Designing a helical minibinder against a STAS/SEC14 domain protein

A site built largely from loops poses a mixed chemical problem. Its exposed backbone groups and polar side chains need hydrogen-bond partners once water is displaced, while the tryptophan and valines among them call for nonpolar cover. Our target, a STAS/SEC14 domain-containing protein from the Terrabacteria group, presents such a surface. Every structure and outcome discussed here is computed, not measured.

Target sequence: MDDHVYFAASGVASVRWEEPHGTVVVEWEGWANTAEFAGLLDAEIAALKAHSGSRMLADCRRQRVLNPADQERAEREWTPRAIEAGLKRLAVVMPESDVAAAKIQQRLDSAKQAIRIRYFASVDEAREWLGR

Starting minibinder, 94 residues: SGEEEARDAAARAEVERLVERLLRARTDADRQRVGRILANEVALAEVVLVLGPELFGEFDTLLNVVTDTATDPRERRRAVRALARRVLERLRAQ

This is the structural model for those sequences.
Amino acid sequence: MDDHVYFAASGVASVRWEEPHGTVVVEWEGWANTAEFAGLLDAEIAALKAHSGSRMLADCRRQRVLNPADQERAEREWTPRAIEAGLKRLAVVMPESDVAAAKIQQRLDSAKQAIRIRYFASVDEAREWLGR
Amino acid sequence: SGEEEARDAAARAEVERLVERLLRARTDADRQRVGRILANEVALAEVVLVLGPELFGEFDTLLNVVTDTATDPRERRRAVRALARRVLERLRAQ
Repeated sequence: MDDHVYFAASGVASVRWEEPHGTVVVEWEGWANTAEFAGLLDAEIAALKAHSGSRMLADCRRQRVLNPADQERAEREWTPRAIEAGLKRLAVVMPESDVAAAKIQQRLDSAKQAIRIRYFASVDEAREWLGR
Repeated sequence: SGEEEARDAAARAEVERLVERLLRARTDADRQRVGRILANEVALAEVVLVLGPELFGEFDTLLNVVTDTATDPRERRRAVRALARRVLERLRAQ
């Protein structure tokens, strides 16, 4: 029993609790519409709360550029919820797209005051940092 | 620059091609499938550069309508036809 799945939409993303590492893992597969993005963000919070988790790995290698209004809403609304849920460390594996990468950094910028956020080129590096 | 203008023209052509394909889809399943292709294969950043911010809102609405599985098929078809035509008209008027 390796994972509790909190969100899964093929071609969009998945959110799971990875029991061996005590980590909420988000794996992006492409583009998410407004409803899908909102649901996946809610699942991240639910997973953190359900497991008293403090670590998150967001594998954004295949994330496409998302709707700007949705990203702005996430910065405003998700970040306080993640802090309240106990998120302390977030490792982000960056997409190849420079635009997508810049948007991810932009929407997480305000969270850096309360959450330790690091950006990585590979999942292995992200996991190593999260394991410290 | 000439390279920038060529890149913009290619992006515009790709958006136009995929939106036309979406408009011509004959079944609800095909509309949803083509909509996902459009959303994943056309970089939204390139769309903003090509279409401008005013038309981008209509394009984003189109993507949400076509990919929302909860939308009634008749409502989706009607909305897709209206939005896709408007996007194509504005692309061609530039």

In the starting model, binder helices 2 and 4 gather around target W31. From helix 2, R36 and N40 hydrogen-bond to its backbone and A39 rests against it. From helix 4, L63 and T67 add packing. Nearby, binder T67, N64 and D60 hydrogen-bond to target N33, T34 and N67, respectively. All mutations are in the binder, and each mutant is compared with the working design, the best one found up to that point.

D60Q/L83Y is superior to the starting design by the score. Binder D60 lies against target N67 and hydrogen-bonds to it, whereas the neutral glutamine only grazes target W31, L66, N67 and P68. Position 83, on helix 5, has no lasting target contact with either side chain. Elsewhere, binder N40 gains a hydrogen bond to the backbone of target G11, which may help, but neither mutation can be credited alone. Both enter the working design.

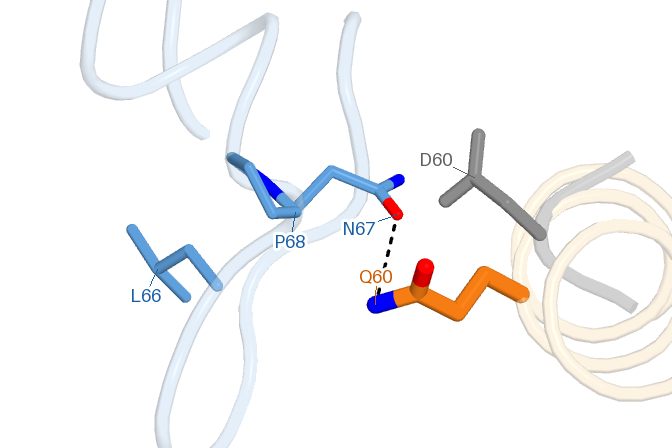
D60Q beside target L66, N67 and P68, with the old side chain gray, the new one orange and target residues blue. Throughout, dashed lines are the polar contacts of just the one model drawn; the text counts only contacts that most of the models share.

R36Q is predicted to weaken binding greatly. The arginine both hydrogen-bonds to the backbone of target W31 and forms a salt bridge with target E36. Glutamine is shorter and uncharged, so it probably cannot do both jobs, and the mutant has no reliable placement on the target. The arginine stays.

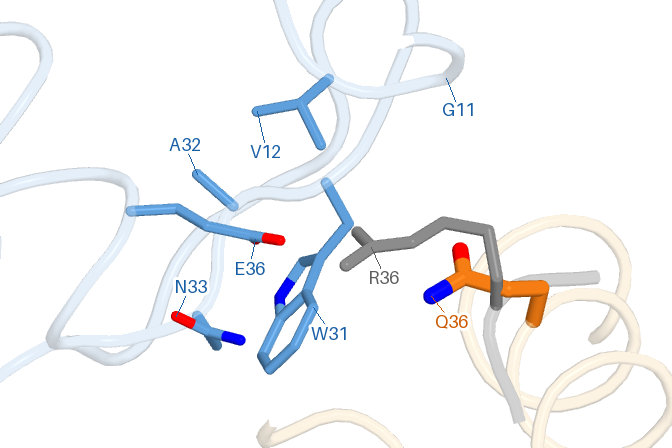
R36Q laid onto the earlier pose, near target V12, W31 and E36.

With T67I, predicted binding is sharply reduced. Binder T67 hydrogen-bonds to target N33 through both its backbone and its side chain. Isoleucine keeps the branched shape but replaces the hydroxyl with a larger hydrocarbon group, and no convincing complex emerges. The lost hydrogen bond or the added bulk could be responsible, and threonine is retained.

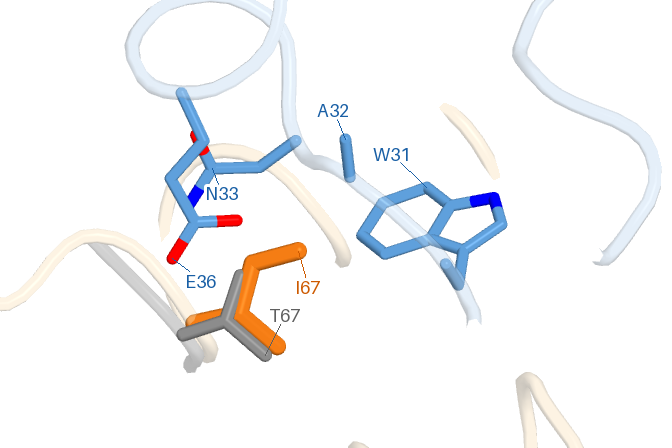
T67I overlaid on the earlier pose, with target W31, A32, N33 and E36.

N40I/E41K is far inferior by the score and is discarded. Binder N40 links several target loop segments: it hydrogen-bonds to the backbones of G11 and W31, lies against G30, and uses its own backbone to bond with R64. Binder E41 only brushes that arginine. The mutant cannot be placed with confidence. Isoleucine has no amide, and lysine brings positive charge near target R64, so either could be at fault.

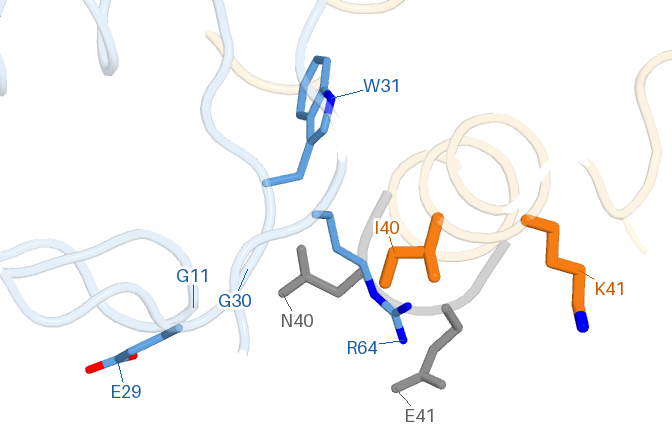
N40I/E41K on the earlier pose, alongside target G11, G30, W31 and R64.

For R36I/L63R, predicted binding is greatly reduced. One mutation removes the salt bridge to target E36, and the other puts a long, charged side chain where leucine covers target W31. With no trustworthy model of this complex, we cannot tell which matters more. Neither is kept.

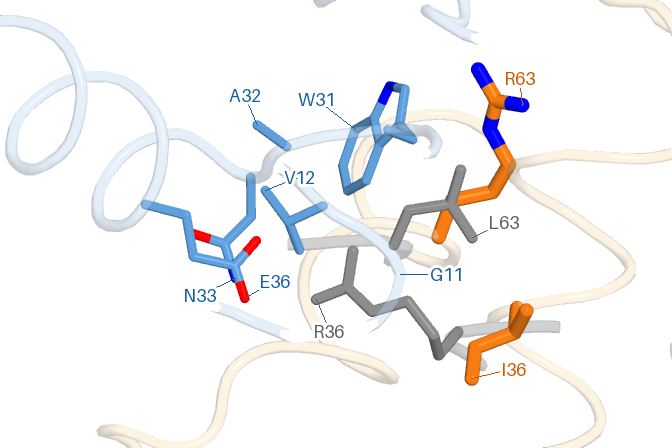
R36I/L63R superimposed on the earlier pose, around target W31, N33 and E36.

A39V/N64V is predicted to weaken binding severely. Binder A39 sits against target W31, where valine may be too bulky. Binder N64 touches target N33 and hydrogen-bonds to both the backbone and side chain of target T34, which a valine side chain cannot do. The mutant's position is too uncertain to separate these explanations, and the pair is dropped.

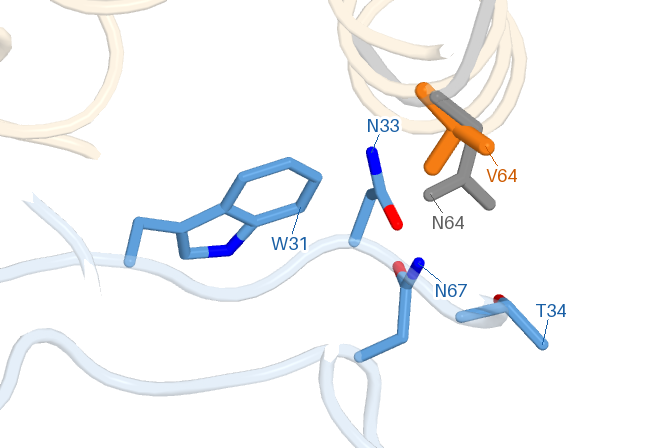
N64V laid onto the earlier pose, near target W31, N33 and T34.

R36K/A39I is also far inferior by the score. Lysine preserves the charge facing target E36 but lacks the broad guanidinium group that lets arginine serve several partners, while isoleucine adds bulk against target W31. No dependable binding arrangement is found. Keeping the charge does not rescue this pair, although lysine alone remains untested. The working design is unchanged.

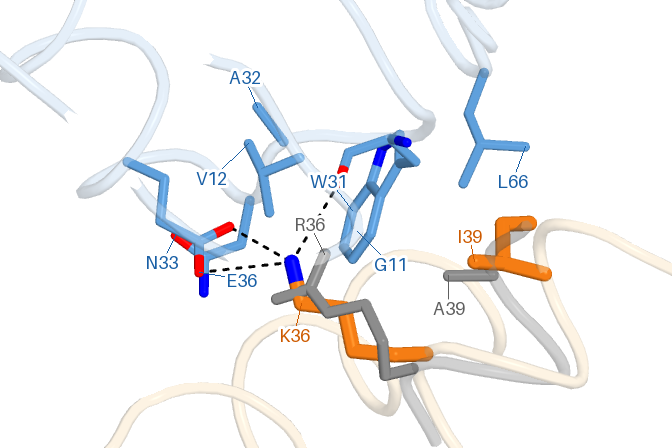
R36K/A39I with target V12, W31, E36 and L66.

L63I/N64P greatly reduces predicted binding. Isoleucine reshapes a hydrophobic side chain that meets target W31. Proline removes the amide that bonds to target T34 and, lacking a backbone NH, tends to disrupt helices. That makes proline the likelier culprit on chemical grounds, but the mutant gives no reliable complex to inspect. The pair is set aside.

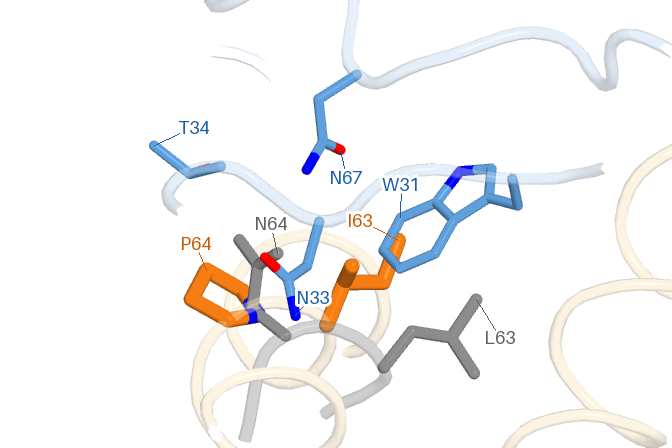
L63I/N64P overlaid on the earlier pose, beside target W31, N33 and T34.

R36A/N40Q is predicted to weaken binding by a wide margin. Alanine gives up the arginine's bonds to target W31 and E36. Glutamine retains an amide at binder position 40 but extends it by a methylene, possibly too far for the backbone groups of target G11 and W31. How this mutant would sit is unresolved, and neither mutation is adopted.

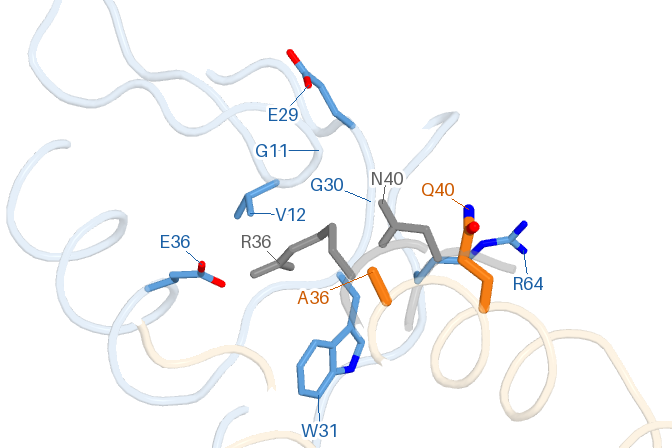
R36A/N40Q on the earlier pose, with target G11, W31, E36 and R64.

N40D alone is far inferior by the score. Aspartate has nearly the shape of asparagine, yet the binder no longer docks convincingly. Its side chain is negatively charged and cannot donate a hydrogen bond, which suggests that the target backbone around G11 and W31 needs a donor or tolerates a nearby charge poorly. Matching shape is not enough here, so asparagine stays.

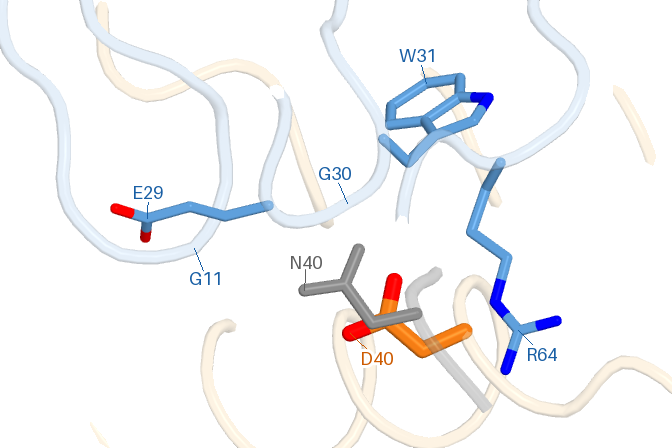
N40D superimposed on the earlier pose, near target G11, E29, G30 and W31.

L44N/N64E is predicted to strengthen binding. In a binder loop, L44 rests on target V65, whereas N44 only skims target R64 and V65. Binder E64 keeps the contact with target N33 and the hydrogen bond to the backbone of target T34, and now packs against that threonine. Elsewhere, binder A43 gains a backbone-to-backbone hydrogen bond with target V65, binder V48 meets the same valine, and binder A45 regains a starting contact with target V99. The region around the loop may settle more closely, though the two mutations' shares are unknown. Both are carried forward.

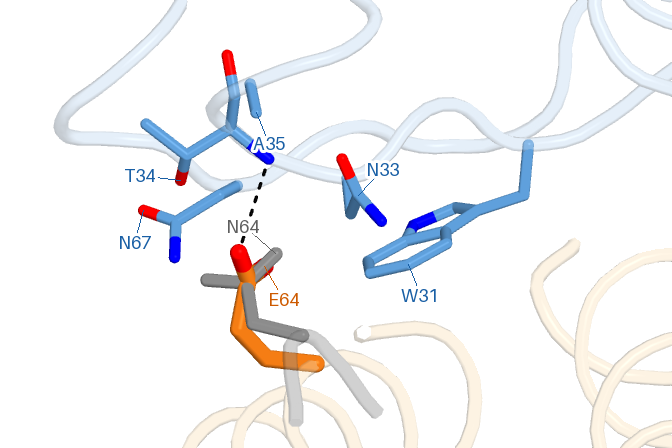
N64E beside target W31, N33, T34 and A35.

With L63I alone, predicted binding is improved. Both isomers lie against target W31, so the local contact does not explain the gain. Farther away, binder A43 now touches target R64, binder A45 reaches target A100, and binder E46 hydrogen-bonds to target S97. In exchange, binder N40 loses its contacts with target G11 and G30, and binder Q60 loses a hydrogen bond it had acquired to the backbone of target V65. A subtle reseating seems plausible, and the result adds to the suspicion against proline in L63I/N64P. L63I joins the working design.

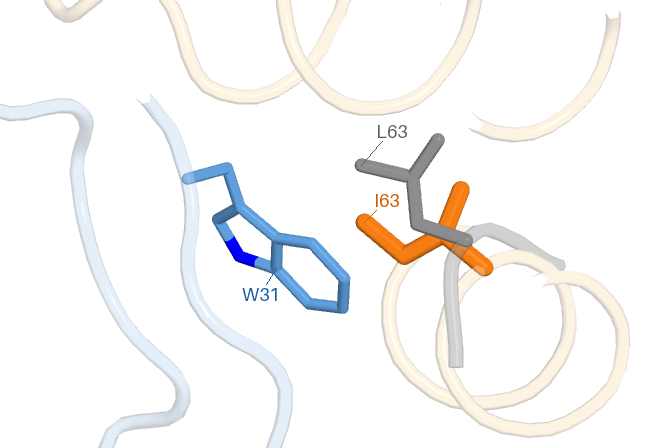
L63I next to target W31.

N40G/D68S is far inferior to this working design by the score. Binder N40 still bonds to the backbone of target W31 and to target R64, while D68, in a binder loop, has only a glancing contact with target N33. Glycine removes the amide and can loosen a helix, making it the more probable cause, but there is no credible model of the complex to confirm this. Both mutations are dropped.

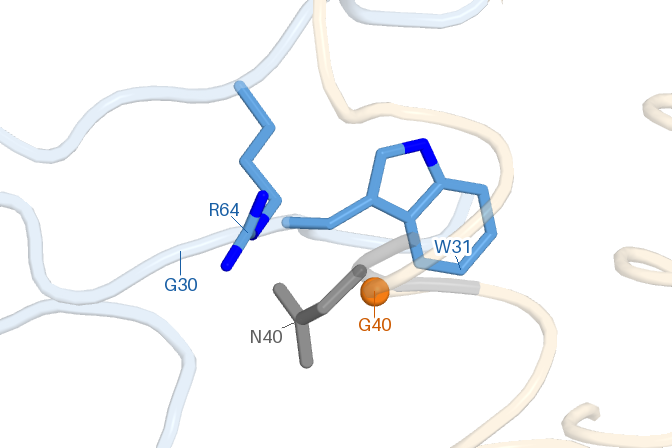
N40G with target G30, W31 and R64.

Under N40L/F56Y, predicted binding is steeply reduced. Leucine is close to asparagine in size, but its side chain cannot hydrogen-bond to the backbone of target W31. Tyrosine adds a hydroxyl to a helix 4 ring that now lies on target V65. Either could mismatch polar and nonpolar groups. The binding geometry is left uncertain, and neither is kept.

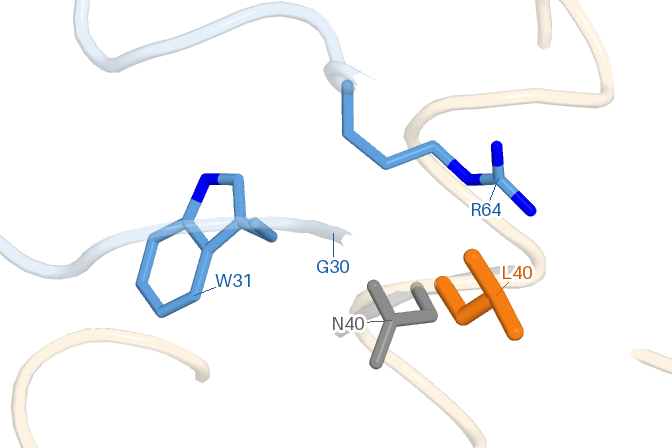
N40L laid onto the earlier pose, near target G30, W31 and R64.

N40I/A43Y is predicted to weaken binding greatly. Binder I40 touches target R64 but makes neither of the asparagine's hydrogen bonds. On the same helix, Y43 spreads over target W31, V65, N67 and P68, without alanine's backbone bond to V65. The binder shifts, its R36 losing the bond to target W31 and its A45 leaving target V99 and A100. The new packing apparently cannot make up for these losses, and the mutant is discarded.

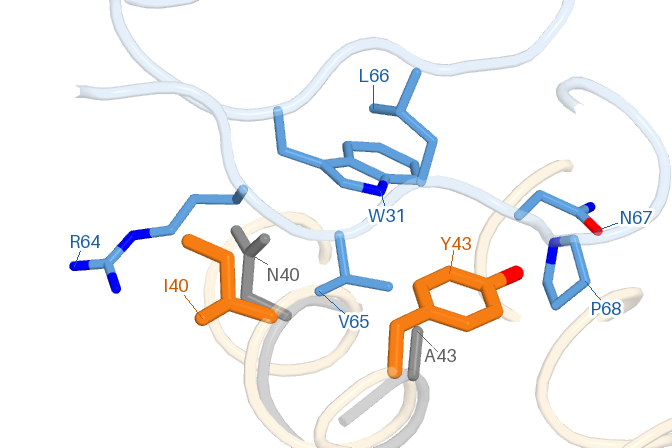
N40I/A43Y with the old binder laid onto the new pose, among target W31, R64, V65, N67 and P68.

With R36Y, predicted binding is greatly reduced. In the working design, binder R36 still hydrogen-bonds to the backbone of target W31 and pairs with the charge of target E36. Tyrosine offers a hydroxyl on a rigid ring but no positive charge, and where the mutant would sit is unclear. As with glutamine, the likely problem is that it cannot serve both partners as arginine does. The mutation is dropped.

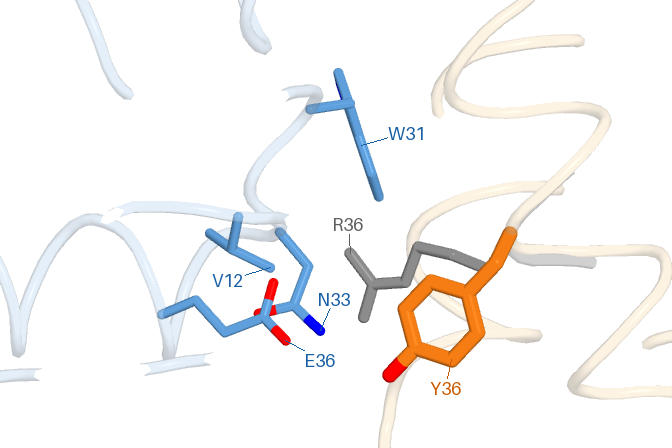
R36Y overlaid on the earlier pose, near target V12, W31, N33 and E36.

A43M/Q60H is inferior by the score, and by a large margin. Methionine keeps the contact with target W31 and the backbone bond to target V65 but no longer packs against target R64. Histidine, like glutamine, rests on target N67. Other losses are more distant: binder E46 and L49 stop packing against target V99, as does binder E64 against target T34. Extra bulk at position 43 may pry the surfaces apart, though histidine could contribute. Neither is adopted.

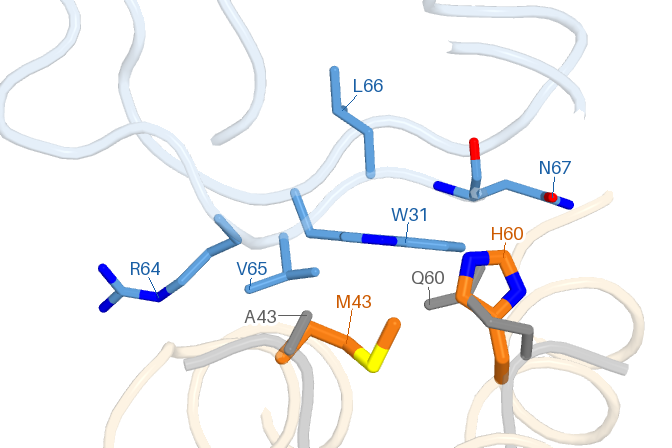
A43M/Q60H beside target W31, R64, V65 and N67.

The best design overall carries L44N/D60Q/L63I/N64E/L83Y. It is far superior to the start by the score, and its interface is predicted with confidence.

Final sequence: SGEEEARDAAARAEVERLVERLLRARTDADRQRVGRILANEVANAEVVLVLGPELFGEFQTLIEVVTDTATDPRERRRAVRAYARRVLERLRAQ

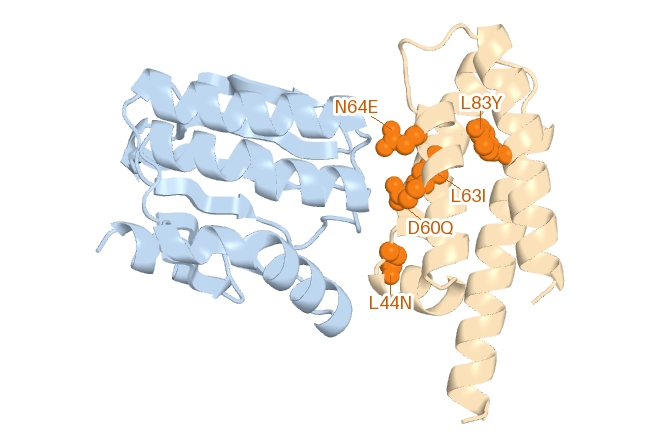
The whole final complex, with the target pale blue, the binder pale orange and side chains that differ from the start as orange spheres.

The predictions favor a binder that covers target W31 while satisfying the polar groups around it. The polar anchors are arginine at binder position 36, for the target's W31 backbone and E36; asparagine at 40, for that same backbone; and threonine at 67, for target N33. A single substitution at each sharply reduces predicted binding. For the nonpolar cover, the predictions favor isoleucine over leucine at binder position 63 and alanines at 39 and 43, although larger residues at those two appear only in double mutants.

Around this center, the favored binder pairs its A43 backbone with that of target V65 and sets V48 and F56 against the valine. Its A45, E46 and L49 cover the target patch of S97, V99 and A100. Glutamine is accommodated at binder position 60, and so is glutamate at 64, which hydrogen-bonds to target T34 despite the like charge of target D70 nearby. The predictions argue against stripping the anchors of their polar groups and, less directly, against proline in helix 4 or added bulk where small binder residues meet the target's tryptophan.